Interviewer: What is the starting design, and how does it sit on its target?

Designer: It is an antibody Fv against an aminopeptidase from Pseudomonadota, possibly just one domain of the enzyme. Every structure and binding effect here is computed, not measured.

Interviewer: The target sequence is MVRLADYPQLADLAWNRTDEFIPADEALQLYERNWRFIEPARLNERERNLIERLRAEFGNGDLNA

The starting design is VH: EVKLEESGGGLVQPGGSMKLSCATSGFDFSNSVVDWVRQSPEKGLEWVAEILSWDSFGATYYAESVKGRFTISRDDSKRRVYLQMNTLRAEDTGIYYCTGSTADSKYKEYWGQGTLVTVSA VL: DVVMTQTPLSLPVSLGNQASISCRSSQSLLNPIPQKHVHWYLQKPGQSPKLLIYKVSNRASGVPDRFSGSGSGTDFTLKISRVEAEDLGVYFCSQLLPDTTTFGSGTKLEIK

Which residues meet?

Designer: Numbering is sequential along each chain; antibody residues are marked heavy or light, and the rest are the target's. R36 forms a salt bridge with heavy E50 and hydrogen bonds with light CDR-L3. Light-chain side chains surround F37, CDR-L1 covers W15, and light K55 pairs with E39. Heavy CDR-H2 meets W35, while CDR-H3 lies along R36 to A41.

Interviewer: The first round makes light L30A and T100R. Light L30 grazes W15, and light T100 bonds to R36 through its backbone. Do the changes undermine the parent sequence?

Designer: Yes, predicted binding falls. Both contacts persist, so the cause is unclear, though a new positive charge near R36 may be unwelcome.

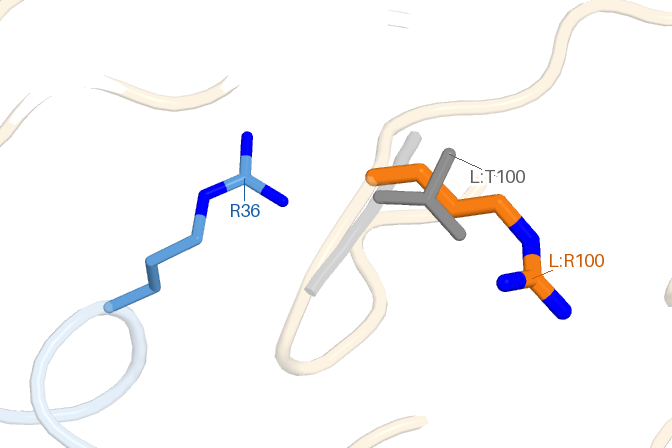
Light T100R beside target R36, with the old side chain gray, the new one orange and target residues blue. Each close-up shows one of several predicted models, with close polar atoms joined by dashes; the text counts only contacts that most of the models share.

Interviewer: Heavy D104 touches E39 despite their like charges and bonds to the A41 backbone; light L97's backbone bonds to R36. Do heavy D104E and light L97M help or hurt?

Designer: They hurt, in the prediction. Both hydrogen bonds remain, and the longer glutamate leaves E39. Easing that apparent repulsion isn't enough, and either change could be responsible.

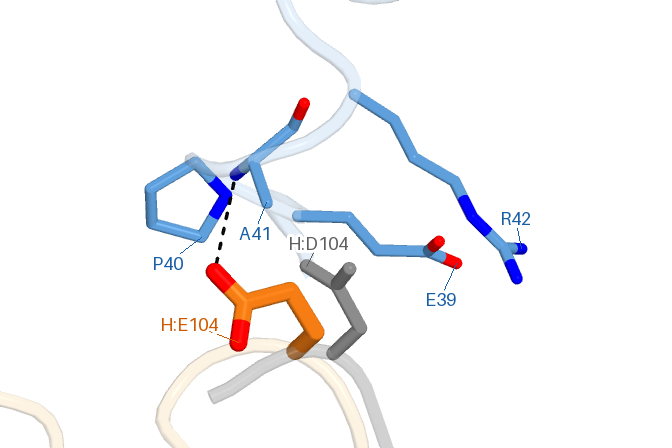
Heavy D104E with target E39 to R42.

Interviewer: Light P98 rests on F37, near light T100's bond to R36. Where does light P98A with T100I stand against the parent sequence?

Designer: Far behind, with no reliable placement predicted. Proline's rigid ring may shape CDR-L3 for both target residues, but the threonine changes too.

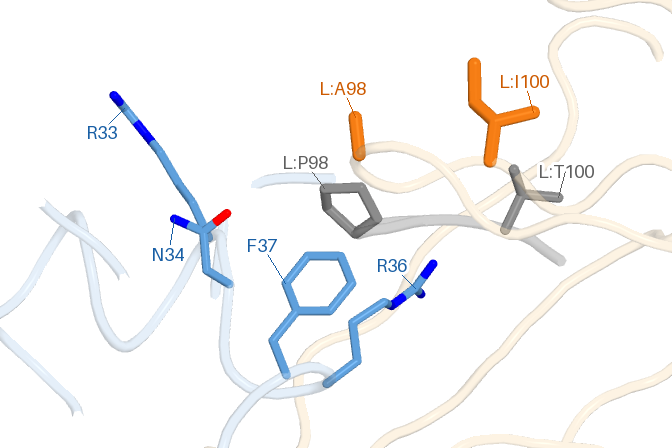
Light P98A and T100I with target R33, N34, R36 and F37.

Interviewer: Heavy K106 bonds to the backbone of R36 and I38 and lies against R36, F37 and E39. Does heavy K106Y, with light L97Y at another bond to R36, undermine binding?

Designer: Yes, predicted binding drops sharply, and no convincing pose emerges. Two bulky rings may crowd the center of the interface.

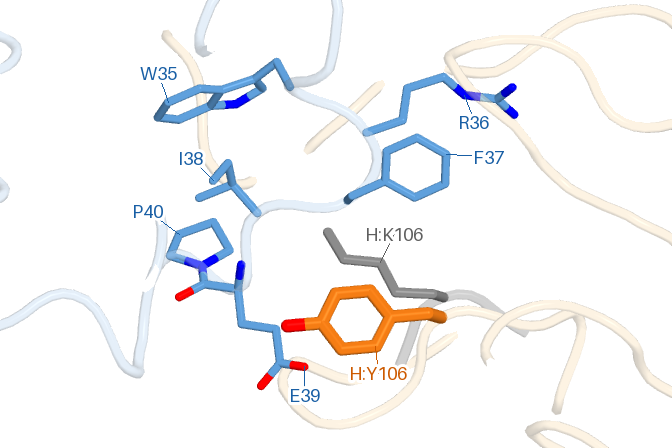
Heavy K106Y, laid onto the earlier design's pose, with target W35 to P40.

Interviewer: Return to heavy D104, beside E39 and A41, and light L97, bonded to R36. Do heavy D104S and light L97R help or hurt?

Designer: They are predicted to hurt. Serine keeps the A41 bond and removes the like charge, but heavy K106 loses its R36 bond and E39 contact. Either change might disturb that lysine.

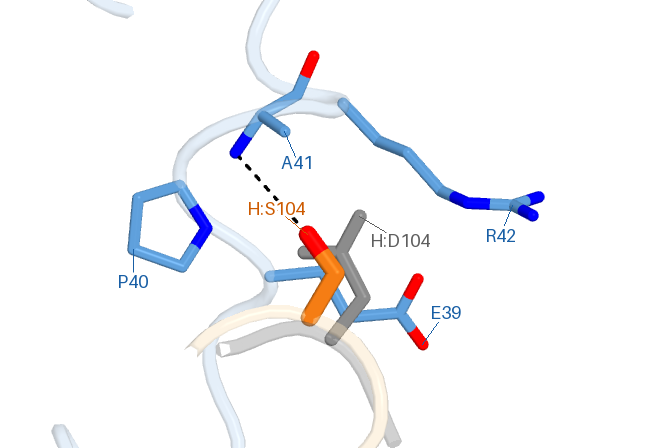
Heavy D104S with target E39 to R42.

Interviewer: In CDR-L1, light L30 skims W15 and light P34 leans on F37. Where do light L30Q and P34V leave us?

Designer: Ahead in predicted binding, so this becomes the parent sequence. Glutamine now lies against W15, and valine keeps the hydrophobic contact with F37. Fuller coverage of the tryptophan may help, though the pair shares the credit.

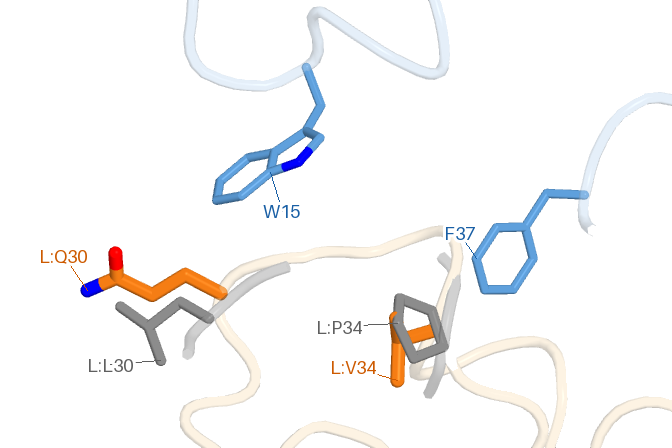
Light P34V and L30Q with target W15 and F37.

Interviewer: Heavy L52 only brushes W35. Does heavy L52M undermine what the parent sequence does well?

Designer: No, it keeps pace in the prediction, but isn't retained. Methionine settles against W35, heavy W54 gains W35 and P40, and heavy S56 bonds to R55, while heavy F57 loses L63. Extra contacts need not mean a better design.

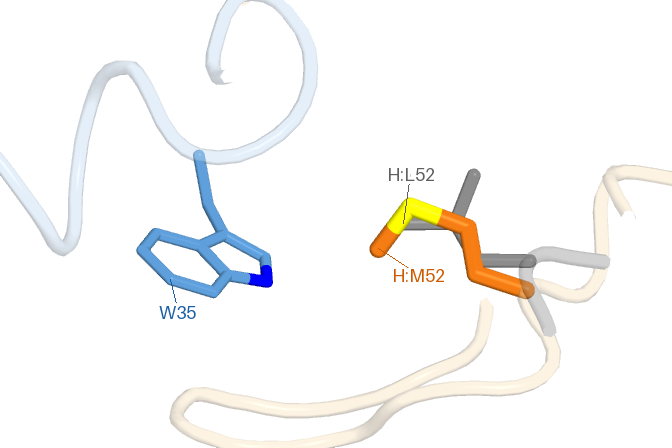
Heavy L52M with target W35.

Interviewer: Light K55 has the salt bridge to E39, and light P98 touches F37. Do light K55V and P98V help or hurt?

Designer: They hurt badly, with no dependable pose predicted. Valine can supply neither lysine's charge nor proline's backbone constraint, and either loss could matter.

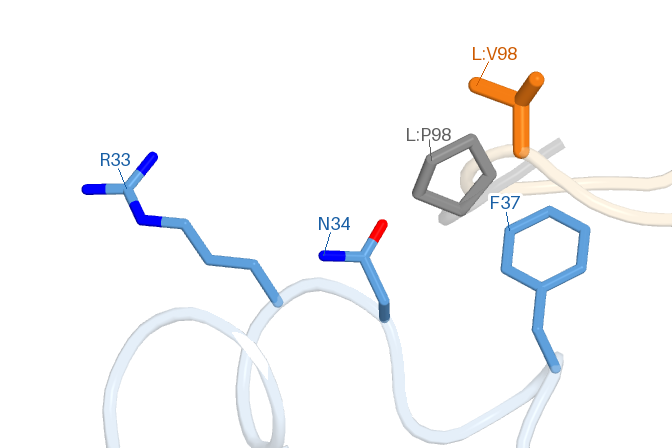
Light P98V, laid onto the earlier design's pose, with target R33, N34 and F37.

Interviewer: Heavy K106 still bonds to the R36 and I38 backbone and touches F37. Where does heavy K106L stand on its own?

Designer: Behind the parent sequence, as modelled. Leucine keeps F37 but loses both bonds, and heavy D104 stops packing against A41. The site seems to need lysine's amino group as well as its hydrocarbon stem.

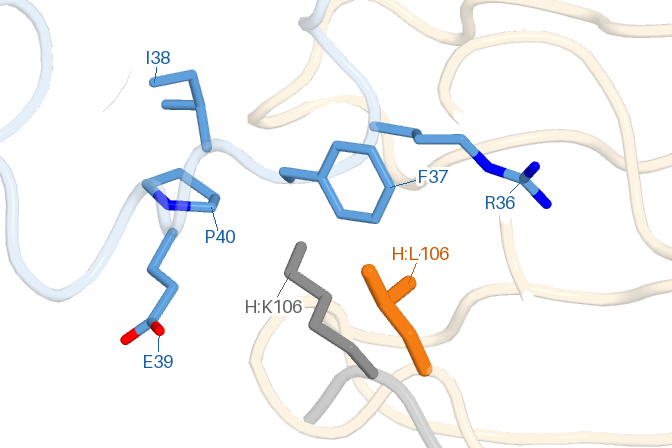
Heavy K106L with target R36 to P40.

Interviewer: Heavy D55 is at the edge of W35, and light N31 touches and hydrogen-bonds to W15. Do heavy D55F and light N31W undermine the interface?

Designer: Yes, severely, by prediction. Phenylalanine reaches R48, and tryptophan spreads over L13, W15 and N34 without the hydrogen bond. Heavy K106 loses its R36 bond and F37 contact, and light K55 nears the like-charged R42. The large rings may displace the central grip.

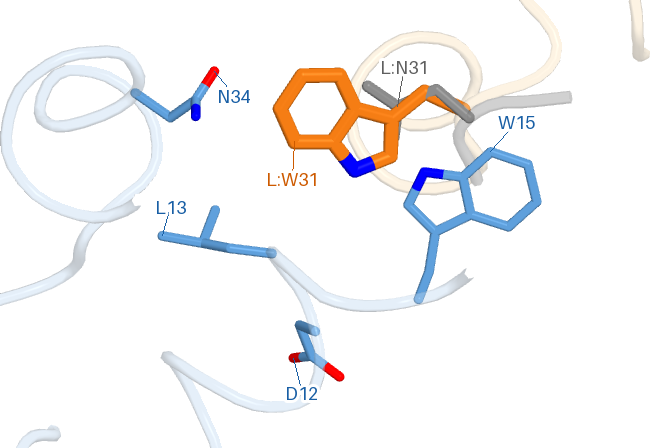
Light N31W with target D12, L13, W15 and N34.

Interviewer: Light Q30 lies on W15, and light L97 holds R36 through its backbone. Do light Q30V and L97I help or hurt?

Designer: They hurt predicted binding greatly. The shorter valine hardly reaches W15, while isoleucine keeps the R36 bond. Thinner coverage of W15 may contribute, but the contacts don't explain so large a drop.

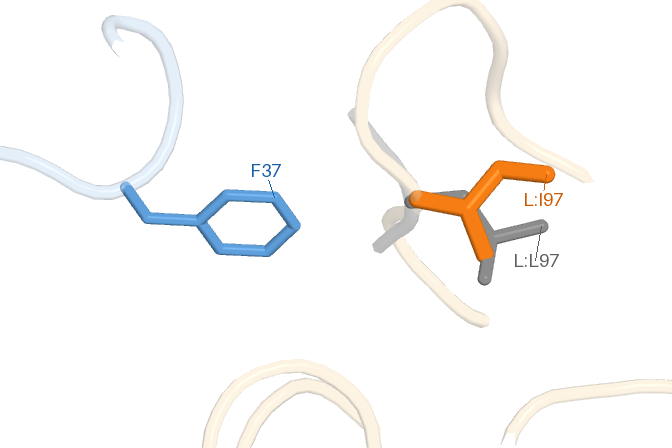
Light L97I with target F37.

Interviewer: In this parent sequence, heavy D104 adds a salt bridge with R42 to its E39 and A41 contacts. Where does heavy D104N stand?

Designer: Behind, in the prediction. Asparagine is similar in size but neutral, and only grazes E39, P40 and A41. The salt bridge and A41 bond are gone, suggesting the aspartate gives more than its nearness to E39 costs.

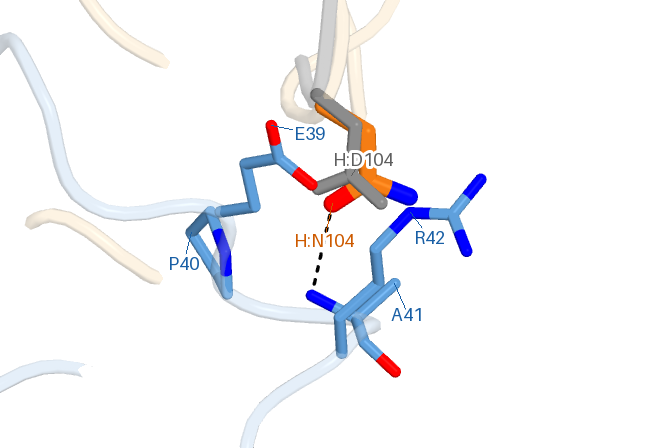
Heavy D104N with target E39 to R42.

Interviewer: Does heavy K106G, at the lysine bonded to R36 and I38, undermine binding?

Designer: Yes, the predicted loss is large. Glycine makes no lasting contact, and heavy A103 and D104 let go of P40 and A41. Heavy S105 picks up a bond to R36, but the lysine apparently anchors the wider loop.

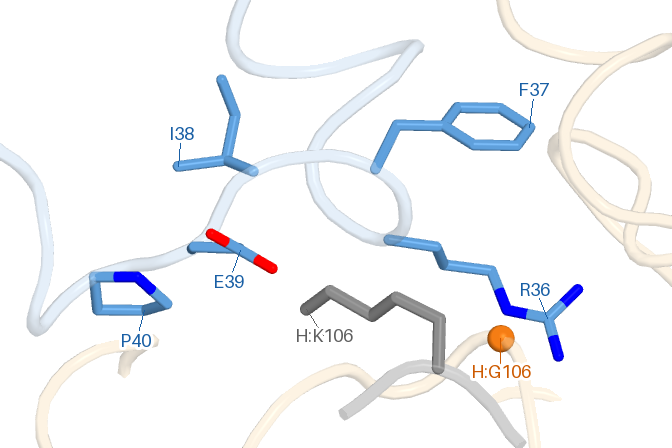
Heavy K106G with target R36 to P40.

Interviewer: Take heavy K106Q at that same lysine, with light I33V, where isoleucine touches D12 and F37. Help or hurt?

Designer: Hurt, as computed. Valine keeps both contacts, whereas glutamine retains only the I38 bond. A shorter, neutral donor seems an incomplete substitute for lysine, although the valine could also contribute.

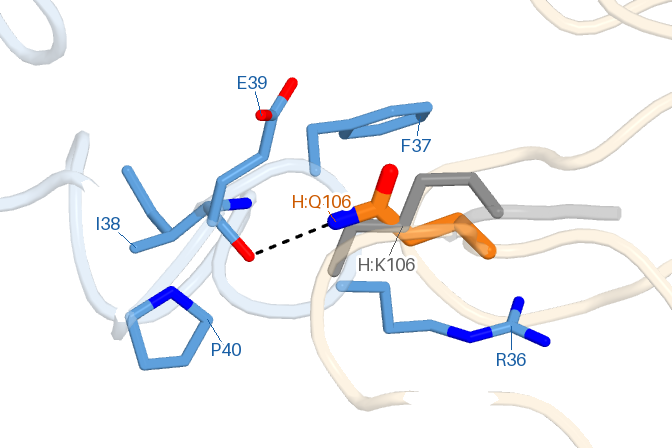
Heavy K106Q with target R36 to P40.

Interviewer: Heavy S56 initially meets W35 but has no stable contact in the current parent sequence. Where does heavy S56L stand?

Designer: Ahead in predicted binding, and it is carried forward. Leucine nestles against W35, I38 and P40, and its backbone bonds to W35. It probably covers a hydrophobic patch that serine is too small and polar to fill.

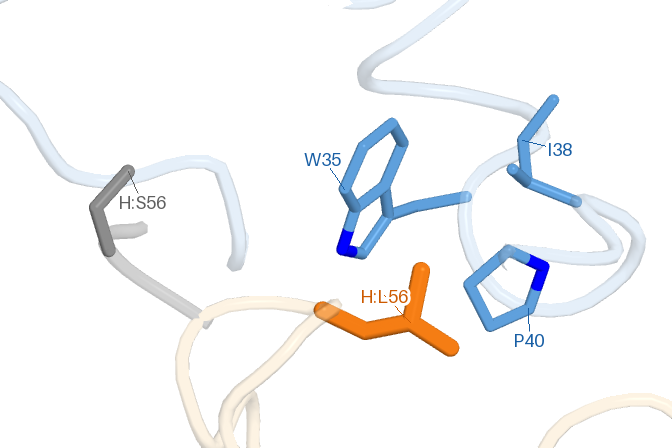
Heavy S56L with target W35, I38 and P40, the old binder laid onto the new pose.

Interviewer: Light L96 sits against F37, and light T101 hydrogen-bonds to R36. Do light L96I and T101L undermine the new parent sequence?

Designer: Yes, predicted binding weakens. Isoleucine touches R36 and F37, but leucine lacks threonine's hydroxyl and loses its bond, and light V34 leaves F37. New R36 contacts from heavy L52 and Y61 apparently don't compensate.

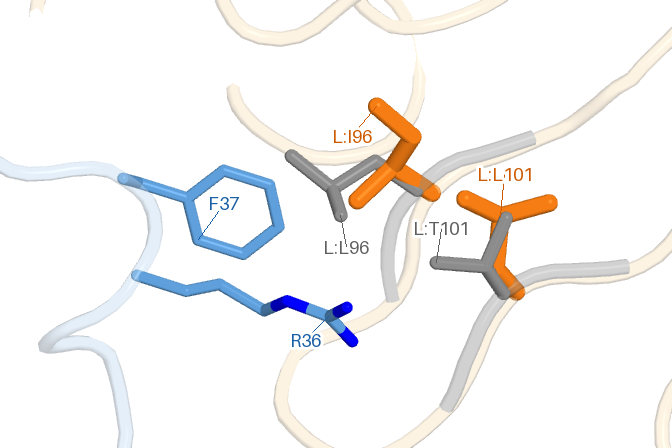
Light L96I and T101L with target R36 and F37.

Interviewer: Does light L96W alone, replacing that leucine against F37, help or hurt?

Designer: It hurts heavily in the prediction. Tryptophan touches both R36 and F37, so the contacts offer no explanation. Its bulk may fit poorly here.

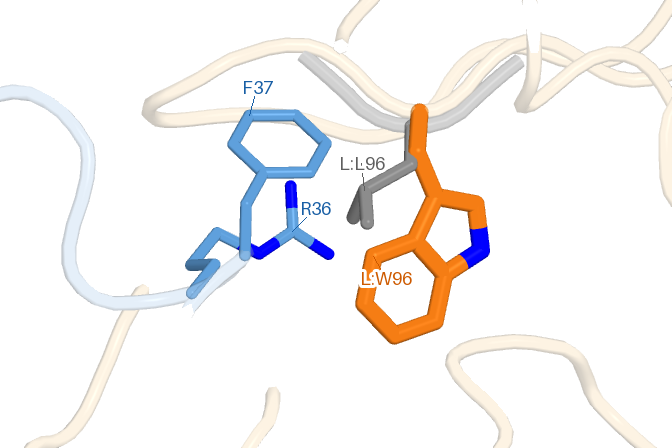
Light L96W with target R36 and F37.

Interviewer: Heavy V33 in CDR-H1 and heavy G58 in CDR-H2 have no consistent target contact. Where does heavy V33T with G58Y stand?

Designer: Ahead in predicted binding, and both are kept. Neither new residue holds a contact either. They might steady the loops, but that is conjecture, and their effects can't be separated.

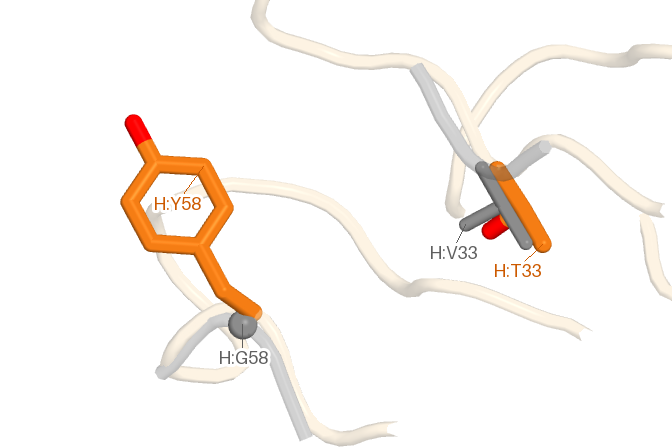
Heavy G58Y and V33T, with no target residue close enough to draw.

Interviewer: Which design is best overall?

Designer: That one, combining light L30Q and P34V with heavy V33T, S56L and G58Y. It is predicted to bind far better than the start, with a confidently modelled interface.

Its sequence is VH: EVKLEESGGGLVQPGGSMKLSCATSGFDFSNSTVDWVRQSPEKGLEWVAEILSWDLFYATYYAESVKGRFTISRDDSKRRVYLQMNTLRAEDTGIYYCTGSTADSKYKEYWGQGTLVTVSA VL: DVVMTQTPLSLPVSLGNQASISCRSSQSLQNPIVQKHVHWYLQKPGQSPKLLIYKVSNRASGVPDRFSGSGSGTDFTLKISRVEAEDLGVYFCSQLLPDTTTFGSGTKLEIK

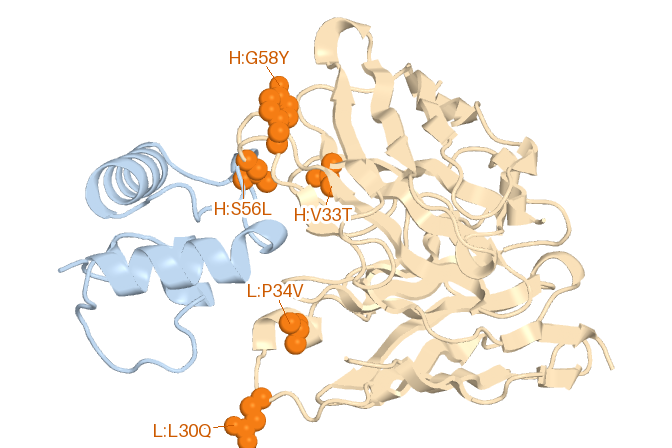
The whole final complex, target pale blue and binder pale orange, with side chains that differ from the start as orange spheres.

Interviewer: What does this target want from a binder?

Designer: The predictions favor a polar grip on the R36 region, flanked by fitted hydrophobic contacts. R36 takes an acid at heavy E50, a hydroxyl at light T101 and backbone bonds from CDR-L3. Heavy K106 supplies a long, charged donor to the target backbone, heavy D104 a short acid beside A41, and light K55 a positive partner for E39.

Heavy L56 suits the W35, I38 and P40 patch. F37 sits among modest nonpolar side chains at light I33, V34, L96 and P98, while light N31 gives W15 a hydrogen bond.

The predictions argue against replacing heavy K106, neutralizing heavy D104 or putting tryptophan at light L96. They also discourage altering light N31, L97 or P98, though that evidence comes only from paired changes.